How does a protein grip a surface where greasy side chains lie among flexible positive charges? Our site, on the CRISPR-associated endonuclease Cas2 from Bifidobacterium crudilactis, is mostly helical, with lysines and arginines surrounding leucines, a methionine and a tyrosine. Our binder is a nanobody. Every structure and binding outcome here is a computed prediction, with no assay behind it.

The target: MLVIVAYDVNVGTPQGRRRLRLVAKMCKKYGQRVQNSVFECSVTPSDYLVLKHNLQQLIDTESDSLRYYNLGANYSNRIEHIGAQRHLPTDDVMMV

The starting nanobody: QVQLQESGGGLVQPGGSLRLSCAASGLTSSVYILSWYRQAPGKERELVATTVLGGTRTQYADSVKGRFTISRDNAKNTVSLQMNSLKPEDTAVYYCNLEKLTKDGSRNYWGQGTQVTVSS

Co-folded model of the target and the binder:
Amino acid sequence: MLVIVAYDVNVGTPQGRRRLRLVAKMCKKYGQRVQNSVFECSVTPSDYLVLKHNLQQLIDTESDSLRYYNLGANYSNRIEHIGAQRHLPTDDVMMV
Amino acid sequence: QVQLQESGGGLVQPGGSLRLSCAASGLTSSVYILSWYRQAPGKERELVATTVLGGTRTQYADSVKGRFTISRDNAKNTVSLQMNSLKPEDTAVYYCNLEKLTKDGSRNYWGQGTQVTVSS
Repeated sequence: MLVIVAYDVNVGTPQGRRRLRLVAKMCKKYGQRVQNSVFECSVTPSDYLVLKHNLQQLIDTESDSLRYYNLGANYSNRIEHIGAQRHLPTDDVMMV
Repeated sequence: QVQLQESGGGLVQPGGSLRLSCAASGLTSSVYILSWYRQAPGKERELVATTVLGGTRTQYADSVKGRFTISRDNAKNTVSLQMNSLKPEDTAVYYCNLEKLTKDGSRNYWGQGTQVTVSS
């Protein structure tokens, strides 16, 4: 299944900047960056549970946020991309 | 304290197989990434394979894809690297690396290394 992971980490402190880097590092293990703080992760249900638990341990819930959009298995018609492509082939990126 | 112990290195002929193991002790409930690195004489240390502990996702360097496989026993905190179809270019010291990730940062731990030699 494809899950969109979007995060917003408070980078107003050095510690927040470190958290941002570690969140991205963990997301890179499961997917591909499509925007600065947005990853497309192709995962099994068991890997999805591990990803969620690990990211929750890496954020500060008082200042950061995580959002997960589960697009399921048939996701290609739910993604539309317009504009410059930073880390993806043309036509694979959704606006979220 | 986290400690890592590699084992399983040795001498093997081209086309042969070896299985490396990395035993980790002192782990907590934190997020860990376990990786295998190798360093040939006169070269920089390079990533071979990596996995997130507790999950099934693995990633391999292009030079070893299809030949090397990570497997693990999470109950024993042991990760193995099965190396098949070995080539002389695979000759190196192999290191186990564990990266502990927390919201406060990350820390890396390294094993002593185990020598793998592929020659006729």

We number sequentially along each chain, without an antibody numbering scheme. Mutations are always in the binder, and each mutant is compared with the parent sequence, our best design so far.

## R57Y and S106G

Following R57Y and S106G, the binder is predicted to bind far less tightly. In CDR2, R57 hydrogen-bonds to the backbone of target Y30 and S42 and forms a salt bridge with D47. In CDR3, S106 rests against target L22. Tyrosine drops the charge and glycine the side chain, but with no reliable pose we cannot apportion blame.

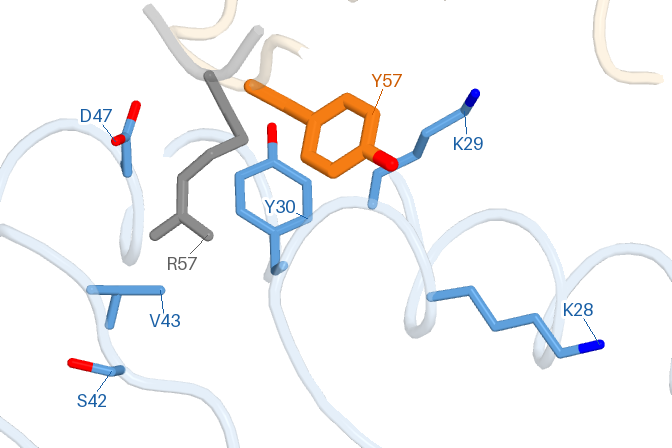
R57Y overlaid on the parent pose near target Y30, S42 and D47, with the old side chain gray, the new one orange and target residues blue. Dashes in these pictures mark polar contacts in a single prediction; only those that persist from model to model count as bonds in the text.

## G55S

G55S produces tighter predicted binding. This CDR2 glycine only grazes target D47 and V50, whereas serine lies against Y30 and hydrogen-bonds to both Y30 and D47. Those gains apparently outweigh the loss of binder R57's salt bridge. This mutant becomes the parent sequence.

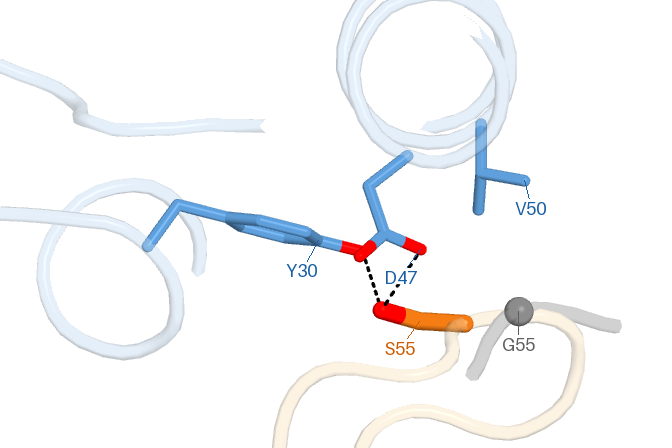
G55S beside target Y30, D47 and V50.

## L101V

Here L101V sharply lowers predicted binding. In CDR3, L101 nestles against target L22 and L58. Valine is shorter and may fail to reach both leucines, though no dependable pose emerges to show this.

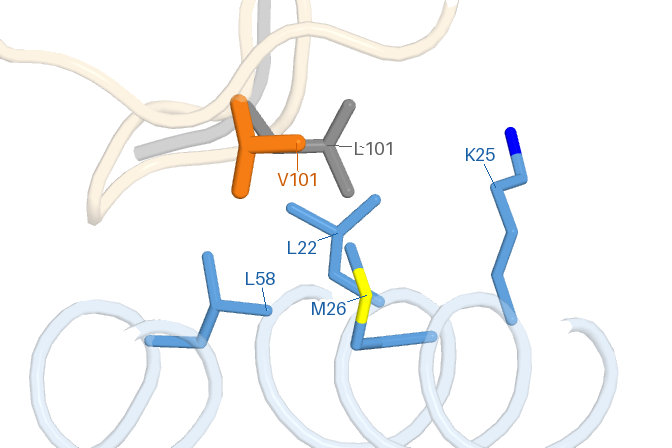
L101V overlaid on the parent pose near target L22, M26 and L58.

## T56H

With T56H, predicted binding weakens greatly. In CDR2, T56 hydrogen-bonds to target D47 through both backbone and side chain. The mutant cannot be placed with confidence, but a bulky ring plausibly disrupts that close pairing.

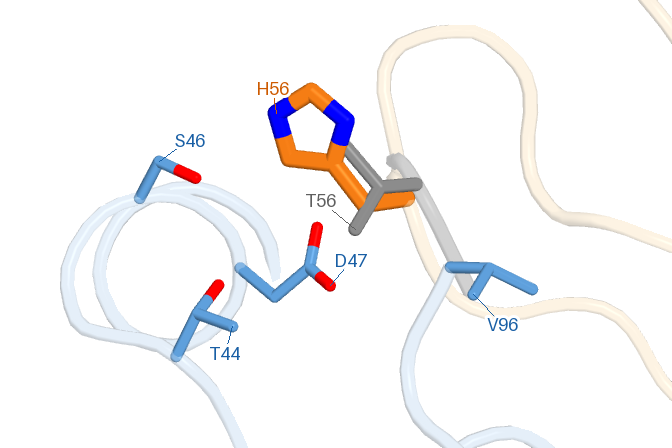
T56H overlaid on the parent pose near target T44, S46 and D47.

## Q59E

In this model, Q59E leaves the binder about as good at binding as before. Binder Q59 hydrogen-bonds to the backbone of target K28 and K29. Glutamate cannot donate those bonds and forms a salt bridge with K29 instead, while neighbouring contacts shift. It looks like an even trade, and we keep Q59.

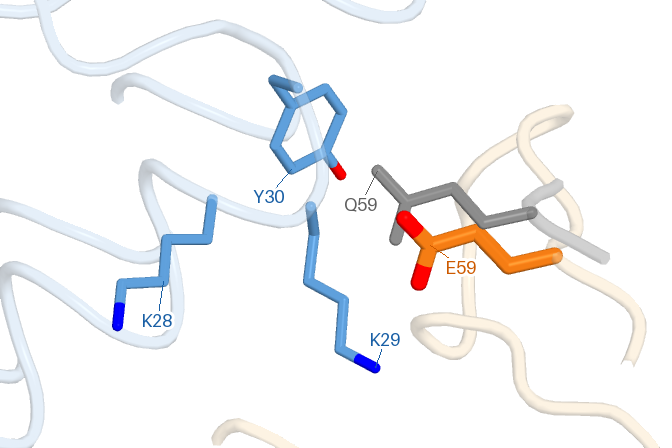
Q59E beside target K28, K29 and Y30.

## V31A

In the V31A mutant, predicted recognition of the target is better. In CDR1, valine touches target N54 and Q57, and alanine only N54. However, binder S29 gains a backbone hydrogen bond to H53, and binder K103 gains one to Q57 while leaving R19. Less bulk may let the loops settle closer. We carry A31 forward.

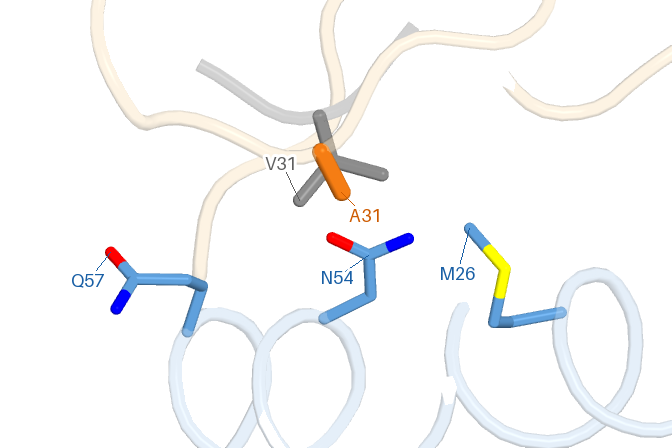
V31A beside target M26, N54 and Q57.

## S29N and R57K

Following S29N and R57K, the binder is expected to bind more tightly. N29 preserves the backbone bond to target H53. K57 keeps the contact with target Y30 and the bond to the S42 backbone, but loses the bond to the Y30 backbone. Binder K103 also regains R19. These contacts do not clearly explain the gain, and neither mutation can claim it alone. Both join the parent sequence.

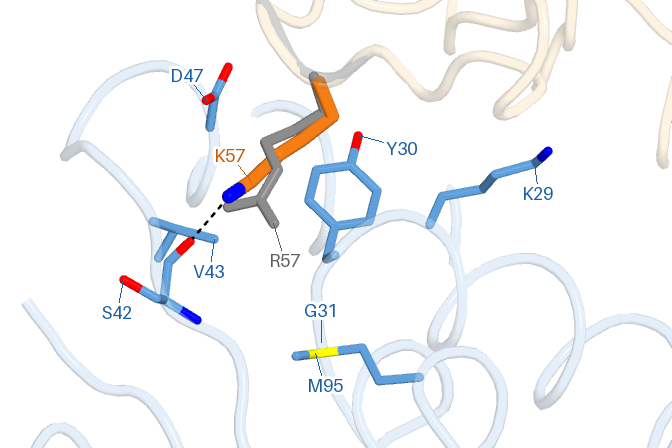
R57K beside target Y30, S42 and D47.

## G105T

G105T produces much looser predicted binding. This CDR3 glycine just brushes target R18 and L22, and the mutant has no trustworthy pose. Perhaps there is no room for a side chain, or the loop needs a bend that glycine makes easily.

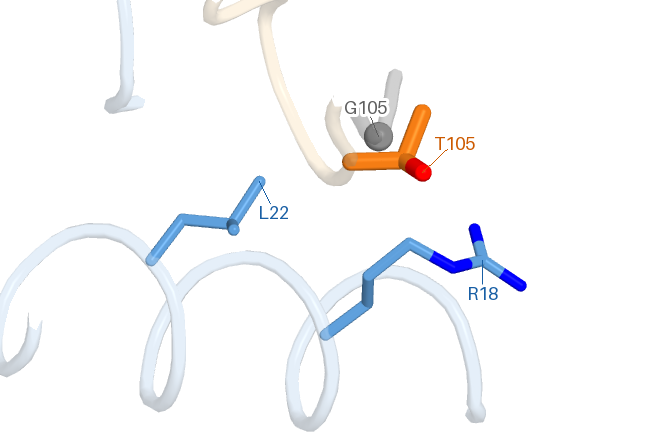
G105T overlaid on the parent pose near target R18 and L22.

## A31L

Here A31L lowers predicted binding substantially. Leucine adds target M26 and L58 to alanine's contact with N54, yet binder N29 loses its bond to H53 and binder S106 leaves L22. With alanine also beating valine, we infer that bulk here displaces useful contacts. The parent sequence keeps A31.

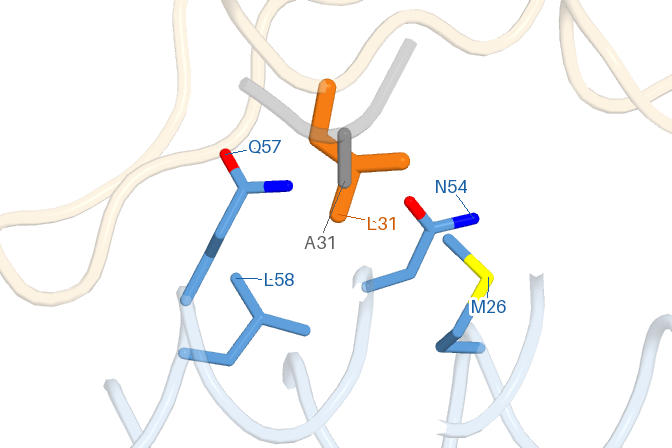
A31L beside target M26, N54, Q57 and L58.

## I33R and T56S

With I33R and T56S, predicted binding weakens severely. In CDR1, I33 lies against target K25, M26 and K29, so arginine would bring a positive charge between two lysines. Serine keeps T56's hydroxyl but lacks a methyl that may help it fit against target D47. No reliable pose results, and either mutation could be responsible.

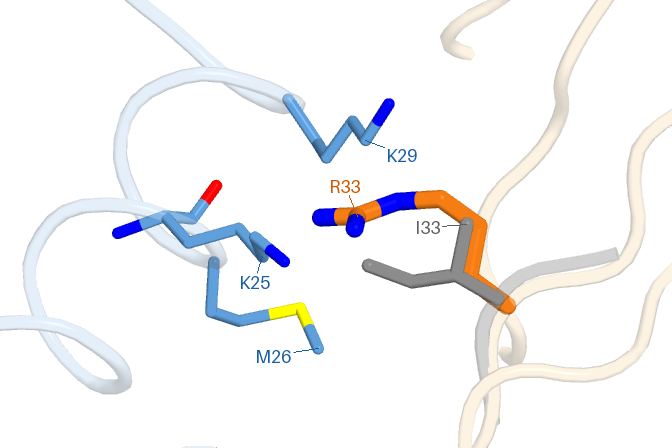
I33R overlaid on the parent pose near target K25, M26 and K29.

## K103F and G105V

In this model, K103F with G105V leaves the binder far worse at binding. K103 lies along target R19 and L58 and shares a backbone bond with Q57. A rigid ring may fit poorly there, but valine also replaces a glycine whose loss is already costly alone. The pose is too uncertain to separate them.

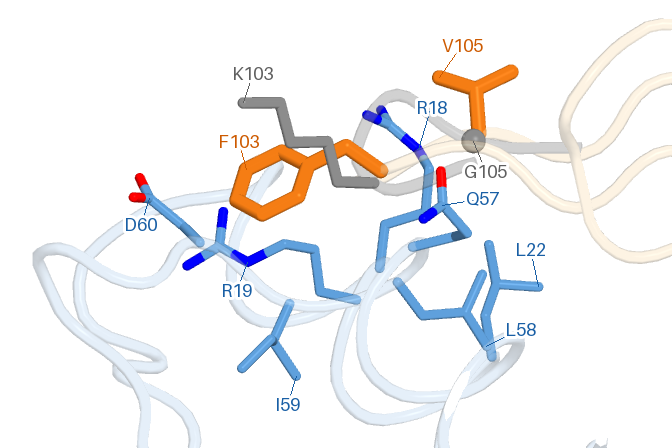
K103F and G105V overlaid on the parent pose near target R19, L22 and L58.

## N29D and G105M

In the N29D and G105M mutant, predicted recognition is much poorer. N29 holds target H53 through a backbone bond, which aspartate could in principle keep. That casts suspicion on methionine beside target R18 and L22, although without a credible pose we cannot clear the new charge.

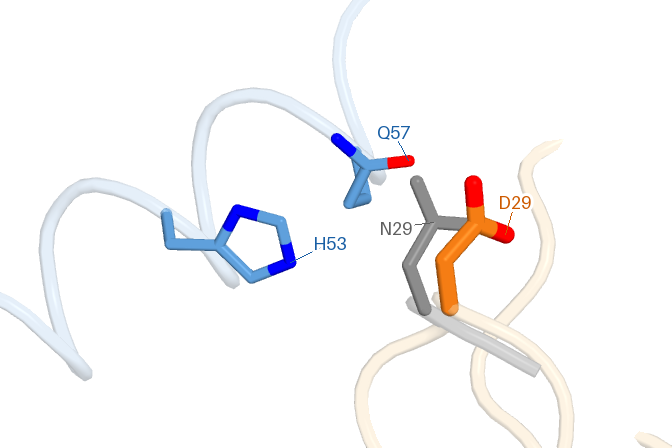
N29D overlaid on the parent pose near target H53 and Q57.

## S30R and S55H

Following S30R and S55H, the binder is predicted to bind much less tightly. Binder R30, like serine, only skims target N54, and now Q57 too. Binder H55 touches Y30 and D47 but lacks serine's hydrogen bond to D47. Binder N29 also loses H53, and K57 loses Y30. Crowding at 55 is plausible, but that mutation is not tested alone.

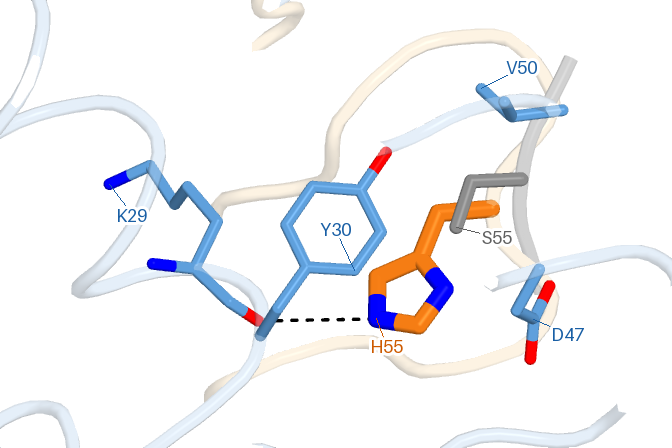
S55H beside target Y30, D47 and V50.

## G105I and S106T

G105I with S106T produces far looser predicted binding. Both put branched side chains near target L22, which S106 touches and G105 scarcely meets. No convincing pose emerges. The result fits a need for glycine at 105, leaving threonine's own effect unknown.

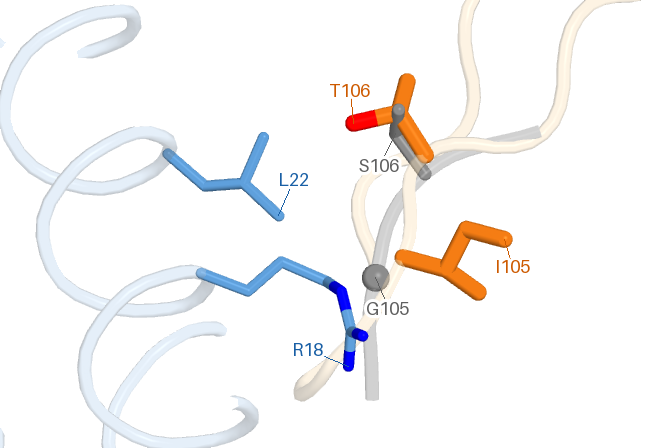
S106T and G105I overlaid on the parent pose near target R18 and L22.

## I33V

Here I33V lowers predicted binding. One carbon shorter, valine loses target K25 and hardly reaches M26 and K29. Binder T50 and Q59 lose their hydrogen bonds to K29 and K28 respectively, and L101 slips off L58. Isoleucine therefore seems to steady its neighbours' contacts, and it stays.

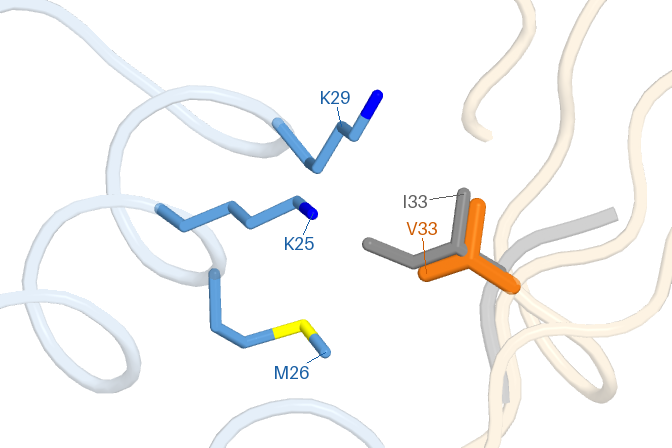
I33V beside target K25, M26 and K29.

## L101I and K103P

With L101I and K103P, predicted binding weakens drastically. Isoleucine, like valine, branches near the backbone and may fit target L22 and L58 poorly. Proline restricts the loop and lacks a backbone NH, which could disturb the bond to target Q57. With no reliable pose, both remain conjectures.

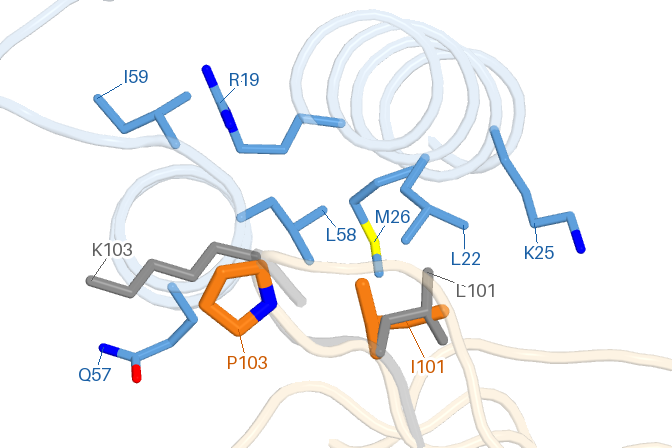
K103P and L101I overlaid on the parent pose near target L22, Q57 and L58.

## What this target wants

Our best design carries S29N, V31A, G55S and R57K. It has a confidently modelled interface and is predicted to bind far better than the start.

Its sequence: QVQLQESGGGLVQPGGSLRLSCAASGLTNSAYILSWYRQAPGKERELVATTVLGSTKTQYADSVKGRFTISRDNAKNTVSLQMNSLKPEDTAVYYCNLEKLTKDGSRNYWGQGTQVTVSS

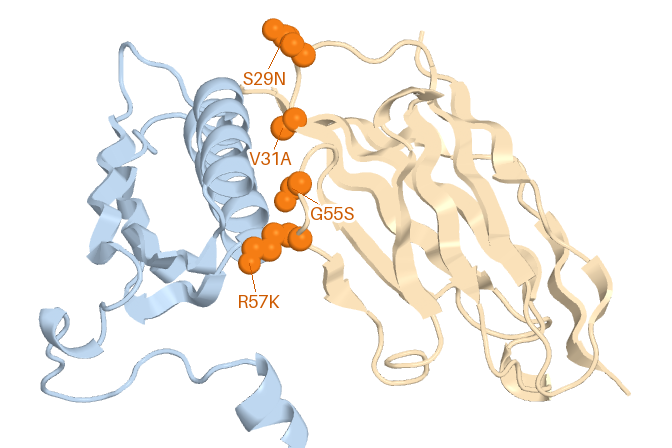
The final complex, with the target pale blue, the binder pale orange and side chains that differ from the start as orange spheres.

The predictions favor a closely fitted hydrophobic centre: binder I33 against target K25, M26 and K29, V52 against M26, K29 and Y30, and L101 against L22 and L58. Around target D47, they favor small hydroxyl-bearing residues, S55 and T56, with K57 reaching Y30 and the S42 backbone.

Binder T50, Q59 and E99 supply polar partners for the target's lysines, and glutamate does about as well at 59. Binder N29 and K103 make backbone bonds to target H53 and Q57, while S106 touches L22.

Finally, the predictions favor alanine at binder position 31 and glycine at 105. They argue against adding bulk at either, shortening I33 or L101, or placing histidine at 56.